A phenylalanine on a short helix of the target, a DUF2262 domain-containing protein from Enterobacterales, lies beside a hydrophobic strip of strand, with acidic loops on either side. This was the site for a 78-residue helical minibinder. All structures and binding effects described here were computed, not measured.

Target sequence: MQSEDLKFYEDDEGIAVDLKLKAFGPDEVQCVNLESELSDKKMENDILCLINHQNEFSQKIQKAAHEYCIKIYNQKPSDLKLIKIYIFPDKENEYGFMFSTKIDSEHGVGVKMINGNIEKIGSSETAFL

Starting binder: GPWEEVYALVEYYAGEAGVDVEESVPKFDRLFKMVVKAALQTKKAAGDTSASPEQQMRDALAYAMKKLLEQVEIELGQ

Computed backbone of the complex, before any changes:
């Protein structure tokens, strides 16, 4: 996917785009550039980097999220679903991933990735805090 | 309501830390709303219909207040 194919729109959390990331599932996922007012080249580059590395990112994130659920809930998630991604105008190589699961439907699972590594994992707000 | 509690807490800790209240209040108001939205989005996406819409909102507000108080203390407090 080339950057010219991205259809940016305004969301109440920032400029957003819907992405189809096969490594994470069949459904489109909203990606929000948190607190941004305009799309820019950095936003485009952050998204292209995500798309180009989605297999590696997905493998690391899903493994960590599964281990988190086993450790915290003593359950293996069967329905972990990516529902939202955050990127950040003023941060480098930082992504937030927000997942839903029936194991903890109220809080979900949030993952922060920095420089291709899992920085922290917790409830859904971990993706953007 | 819950927002008045958030505002009062941010005003207090911003004053103690010598940080601009005018910059802090909008940030934490936005953060509070984001946590509420995230709680509702994750519950909906999981297909959980066990609670009424009103109870879901009450639970989301209570959770968001807890997380926000933690975040205010981390960023501005002790």
């Amino acid at each position: 996917m080339q950057s010219e194919d991205l259809k940016f729109y305004e969301d109440d959390e920032g400029i957003a785009v819907d992405l189809k990331l096969k490594a994470f599932g069949p459904d489109e996922v909203q990606c929000v550039n948190l607190e941004s007012e305009l799309s820019d080249k950095k936003m485009e580059n952050d998204i292209l980097c995500l798309i180009n590395h989605q297999n590696e990112f997905s493998q690391k994130i899903q493994k960590a999220a599964h281990e988190y659920c086993i450790k915290i809930y003593n359950q293996k998630p069967s329905d972990l679903k990516l529902i939202k991604i955050y990127i950040f105008p003023d941060k480098e190589n930082e992504y937030g991933f927000m997942f839903s699961t029936k194991i903890d439907s109220e809080h979900g699972v949030g993952v922060k990735m920095i420089n291709g590594n899992i920085e922290k994992i917790g409830s859904s707000e971990t993706a953007f805090l | 309501g819950p927002w008045e509690e958030v505002y009062a807490l941010v005003e207090y800790y911003a004053g103690e830390a010598g940080v601009d209240v005018e910059e802090s209040v909008p940030k934490f108001d936005r953060l509070f709303k984001m946590v509420v939205k995230a709680a509702l989005q994750t519950k909906k996406a999981a297909g959980d219909t066990s609670a009424s819409p009103e109870q879901q909102m009450r639970d989301a507000l209570a959770y968001a207040m807890k997380k926000l108080l933690e975040q205010v203390e981390i960023e501005l407090g002790q």

The binder's second helix lay across that phenylalanine, F128, and the target's strand residues I83 and M98. Its third helix met target H107, E125 and L129.

The first design carried D48I, in the loop after helix 2, where the aspartate had hydrogen-bonded to target S105. When D48I was modeled, the complex was destabilized. Isoleucine rested against target K102 and S105, but that packing probably could not replace the hydrogen bond.

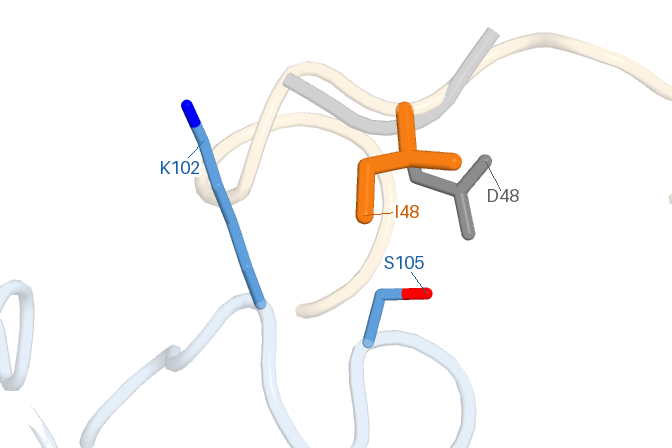
D48I beside target K102 and S105, with the old side chain gray, the new one orange and target residues blue. The close-ups each come from a single predicted structure, whose polar contacts are dashed; some don't hold up in repeat predictions, and the text doesn't count them.

Next came R30E, A46G and Y63W. Binder R30 had paired with target E35 and hydrogen-bonded to the backbone of D12 and E13. Binder A46 had touched target K102 and S105, while Y63, on helix 3, had lain against target H107 and hydrogen-bonded to S123 and E125. The result was predicted to be a far looser binder than the start. The glutamate faced the like charge of target E35, the glycine kept almost no contact, and the tryptophan stayed by the tyrosine's partners. Repulsion and lost packing were plausible causes, though their shares could not be separated.

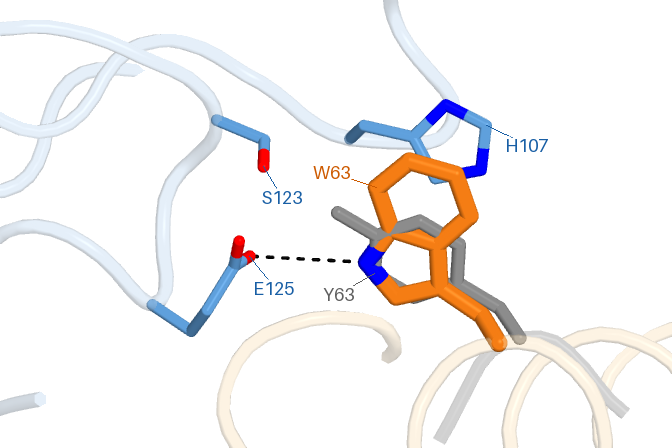
Y63W with target H107, S123 and E125.

R30Y alone replaced the helix 2 arginine that had paired with target E35. With this mutation, predicted binding weakened. Tyrosine still touched target E35 and hydrogen-bonded to the E13 backbone, but the salt bridge was gone, suggesting that positive charge mattered at this acidic edge.

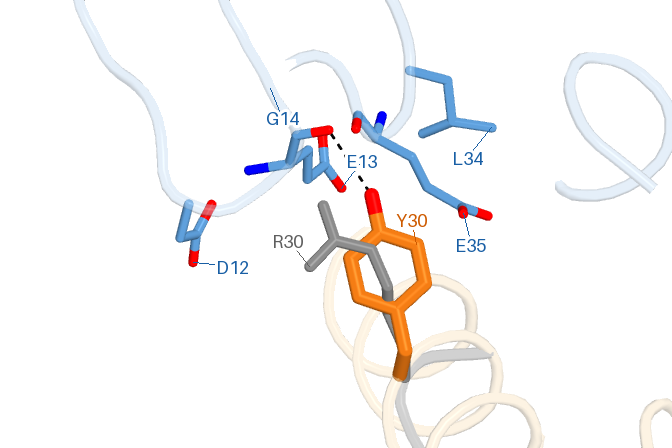
R30Y with target D12, E13, L34 and E35.

K43R was then combined with Y63W. The lysine, late in helix 2, had made a backbone hydrogen bond to target S105 and a salt bridge to E106; the tyrosine had contacted target H107, S123 and E125. Computed binding after these mutations improved, and this became the best design so far. Arginine kept the lysine's interactions and also lay along target S105 and E106, while tryptophan touched only target H107. The arginine's added packing may have helped, but neither mutation was tested alone.

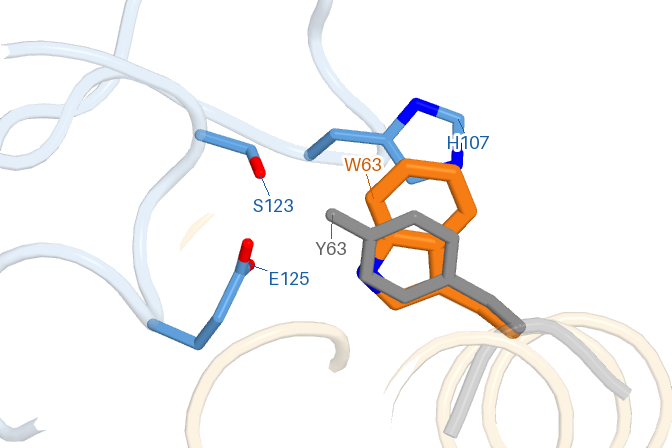
Y63W beside target H107, S123 and E125.

On that background, Y7E changed a helix 1 residue with no lasting target contact. When it was modeled, the stability of the complex was essentially unaffected, and the mutation was not kept. The glutamate also stayed clear of the target, although binder W63 gained a hydrogen bond to target E125.

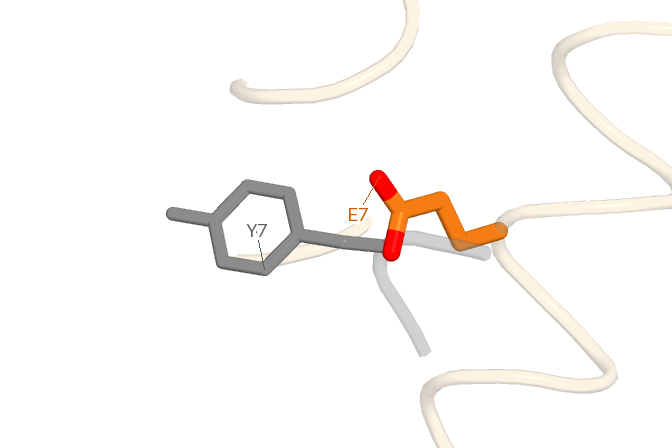
Y7E, with no target residue near enough to draw.

A46Y and K67N replaced the alanine against target K102 and S105 and the helix 3 lysine paired with target E125. This design was predicted to bind far more loosely than the best design so far. Tyrosine reached across to target D79 and K81, asparagine lost the salt bridge, and binder T42 and A45 came off target M98 and I83, respectively. The bulky ring may have displaced the end of helix 2, though the lost charge could also have been responsible.

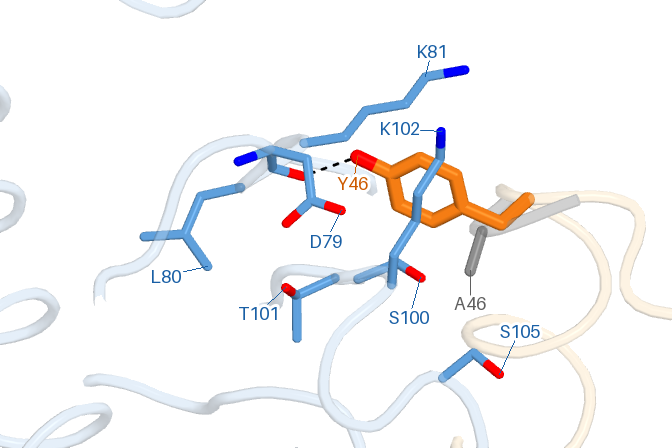
A46Y with target D79, K81, K102 and S105.

T42V altered a helix 2 threonine that had sat against target I83, M98 and G108 and hydrogen-bonded to the S105 backbone. With T42V, predicted binding held steady, and threonine stayed. Valine, similar in shape but lacking the hydroxyl, gave up that bond and added contact with target H107, apparently an even trade.

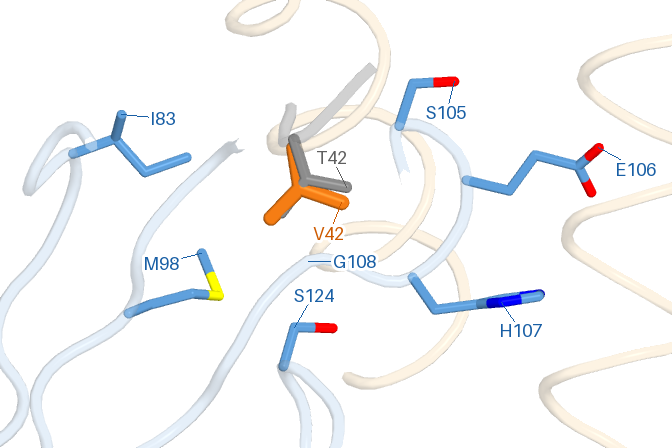
T42V among target I83, M98, S105, H107 and G108.

M34R, V35I and S50D came together. On helix 2, M34 had touched target E13, L34, Y86 and F128, and V35 had touched target E125 and F128; the binder's loop residue S50 had no regular partner. Computed binding remained comparable, and none was retained. Arginine left target Y86 but formed salt bridges with E13 and E35, perhaps in compensation. Isoleucine kept the valine's contacts, and aspartate found none.

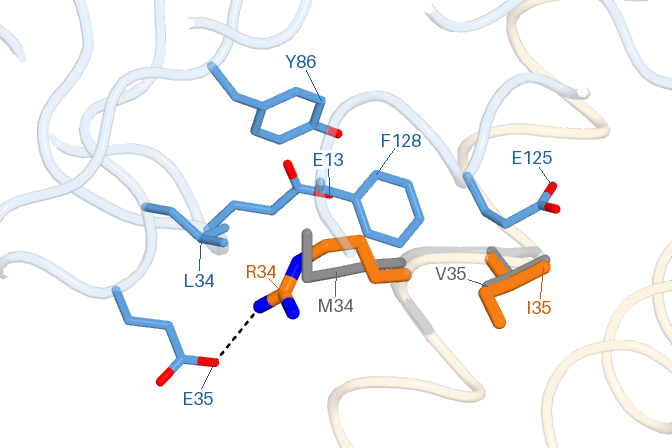
M34R and V35I with target E13, L34, E35, Y86, E125 and F128.

V10A shortened a helix 1 side chain that lay away from the target. When it was modeled, the complex was stabilized, and V10A joined K43R and Y63W in the best design so far. Alanine made no lasting target contact either, so the interface did not explain the gain. A change in packing among the binder's own helices was one possibility.

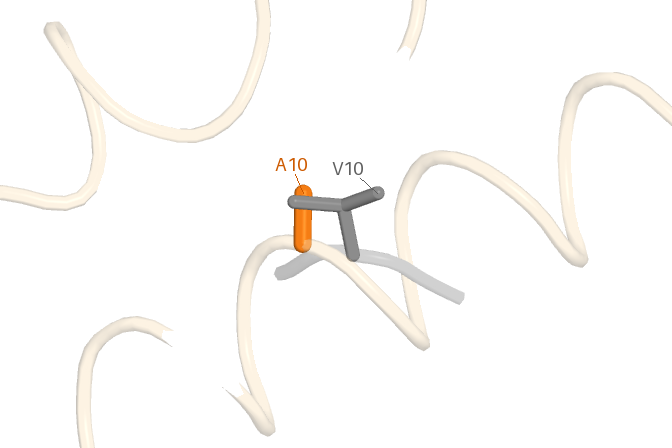
V10A, with no target residue within drawing range.

L69R put a charge on helix 3, where the leucine had no target partner. The resulting binder was predicted to be about as tight as the best design so far, which stood. The arginine likewise remained outside the interface.

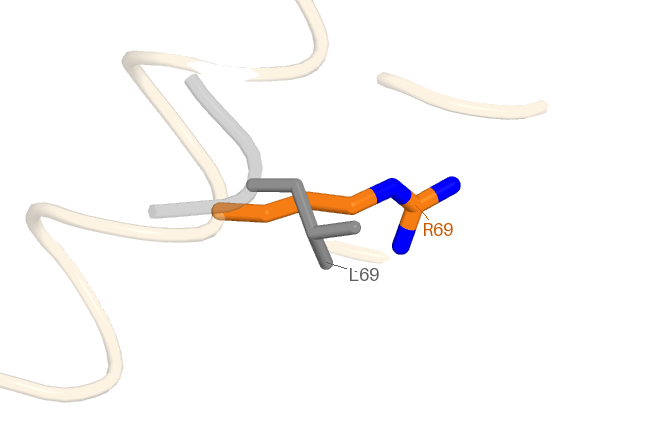
L69R, with no target residue close enough to show.

K37Y and A45Q both fell on helix 2. The lysine had formed salt bridges with target D11, D12 and E13, near the like charge of K84, and the alanine had touched target I83. With this pair, predicted binding weakened. Tyrosine found no stable contact, while glutamine kept target I83 and hydrogen-bonded to K81. The lost salt bridges were a tempting explanation, but the larger residue at binder position 45 could also have been costly.

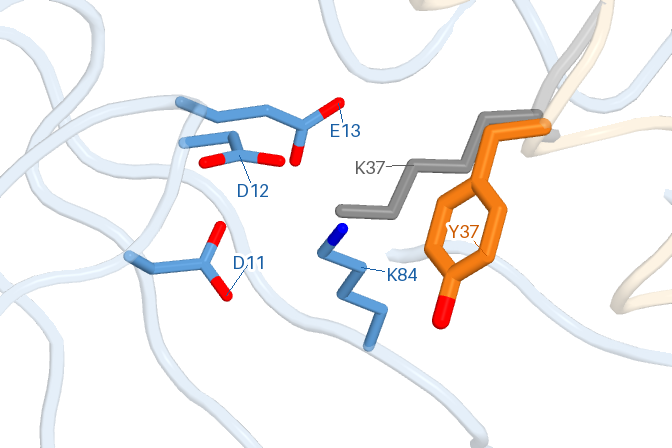
K37Y with target D11, D12, E13 and K84.

M34D replaced the methionine lying against target E13, L34 and F128. Computed binding after this mutation deteriorated. Aspartate kept contact with target F128 but sat near the negative charges of E13 and E35, and binder T42 lost target I83 and M98. Since arginine had been tolerated here, a short reach and negative charge seemed the likely problems.

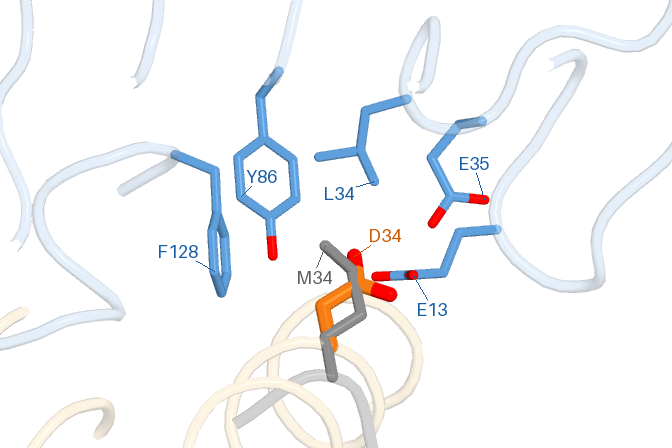
M34D with target E13, L34, E35, Y86 and F128.

R43F changed the arginine that lay along target S105 and paired with E106. When it was modeled, the complex was greatly destabilized. Phenylalanine preserved the backbone hydrogen bond and the packing but not the salt bridge, and binder V35 lost target E125. This acidic loop probably preferred a flexible, positive neighbor to an aromatic ring.

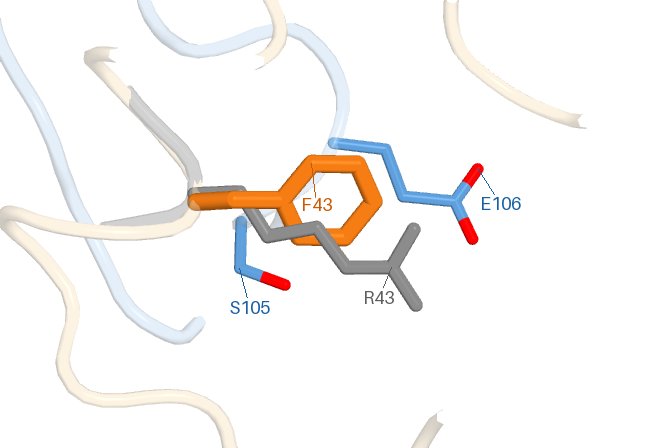
R43F with target S105 and E106.

Q41E and T42N changed adjacent helix 2 residues. The glutamine had hydrogen-bonded to target K84, and the threonine had rested on target I83, M98 and G108. The design was predicted to bind about as tightly as the best design so far and was not kept. Glutamate formed a salt bridge with target K84, while asparagine exchanged its packing for hydrogen bonds to target S124 and the backbone of E106 and H107. Polar gains may have balanced hydrophobic losses.

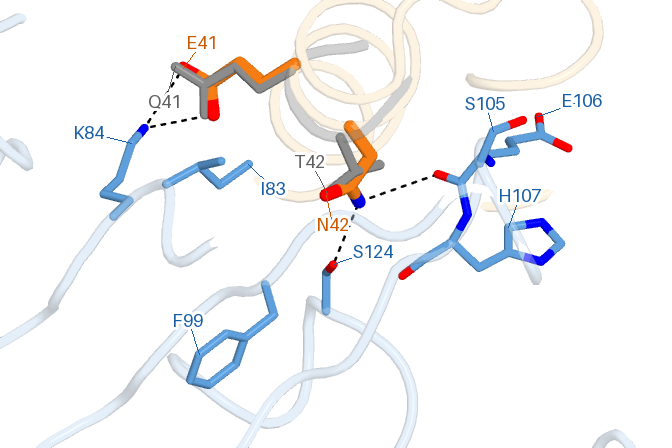
T42N and Q41E with target I83, K84, E106, H107 and S124.

T42V and L69R returned alongside L61Q. The threonine had still been against target I83, M98 and G108, and neither helix 3 leucine had engaged the target. With these mutations, predicted binding improved, and all three were carried forward. Valine kept the threonine's packing and added target S100, H107 and S124. Binder W63 hydrogen-bonded to target E125 and binder L68 reached target L129, while Q61 and R69 remained off the interface. A snugger fit was plausible, but T42V and L69R had each been neutral alone and L61Q was never isolated, so the gain could be assigned only to the combination.

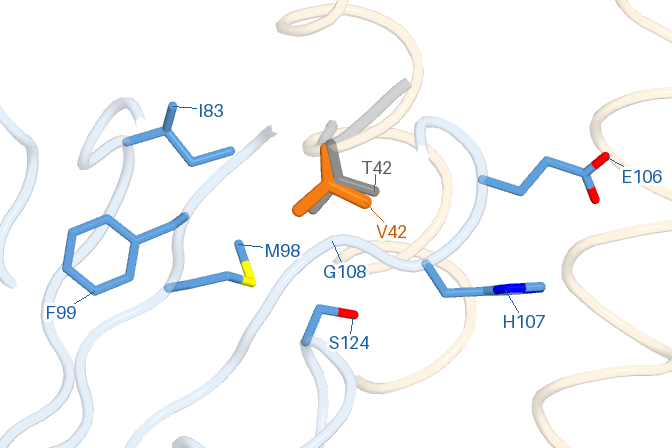
T42V with target I83, M98, H107, G108 and S124.

L31M, K37T and L68M followed. The leucines, on helices 2 and 3, had both touched target L129, and the lysine had paired with target D11, D12 and E13. Computed binding remained comparable, leaving the best design so far unchanged. Binder M31 kept its contact, M68 did not, and threonine only grazed target E13 and K84. The lysine's salt bridges thus looked dispensable here, perhaps because repulsion from target K84 had offset them.

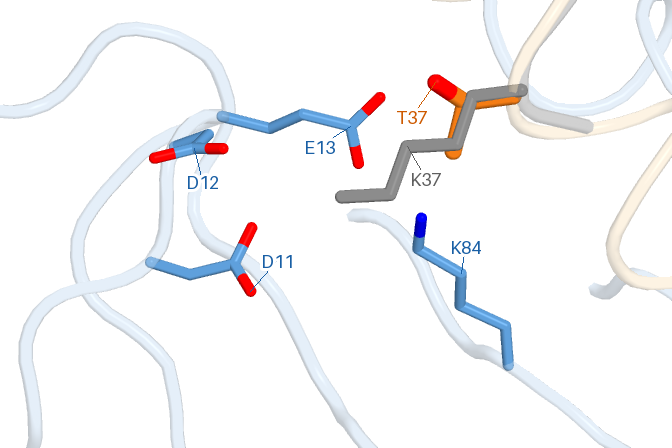
K37T with target D11, D12, E13 and K84.

Q41E alone replaced the glutamine that hydrogen-bonded to target K84 and touched M98. When it was modeled, the complex was about as stable as before, and glutamine was retained. Glutamate kept the packing and made a salt bridge to target K84, a benefit possibly canceled by the cost of stripping water from the charge.

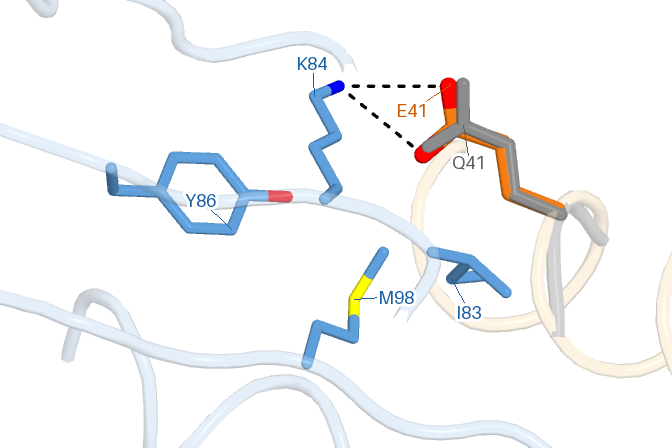
Q41E with target I83, K84, Y86 and M98.

The best design overall carried V10A, T42V, K43R, L61Q, Y63W and L69R. It was predicted to bind far better than the start, with a confidently modeled interface.

Final binder: GPWEEVYALAEYYAGEAGVDVEESVPKFDRLFKMVVKAALQVRKAAGDTSASPEQQMRDAQAWAMKKLREQVEIELGQ

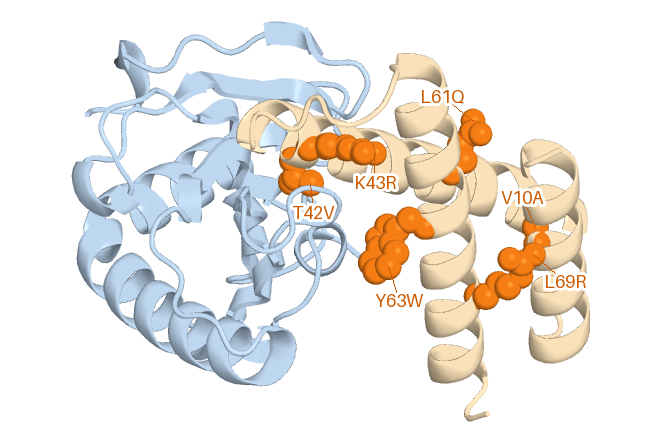
The whole final complex, with the target pale blue, the binder pale orange and side chains that differ from the start as orange spheres.

Taken together, the predictions favored a binder whose second helix laid nonpolar side chains along the site: L31 on target L129, M34, V35 and A38 around target F128, and a compact residue at 42, valine in the best design, against target I83 and M98. They favored positive charge at both ends of that strip, with R30 facing target E35 and R43 beside target E106, although the latter salt bridge was absent from the final model. Binder D48 supplied a hydrogen bond to target S105, and on helix 3 the best design placed an aromatic ring at 63 against target H107 and a lysine at 67 by target E125. Binder position 41 accepted glutamine or glutamate, 37 did not always need its charge, and position 10 favored alanine over valine despite lying off the interface. The predictions argued against acids at binder positions 30 and 34, aromatics at 30 and 43, and a hydrophobic residue at 48. Less certainly, since these changes came only in combinations, they disfavored replacing the alanines at 45 and 46 or the lysine at 67.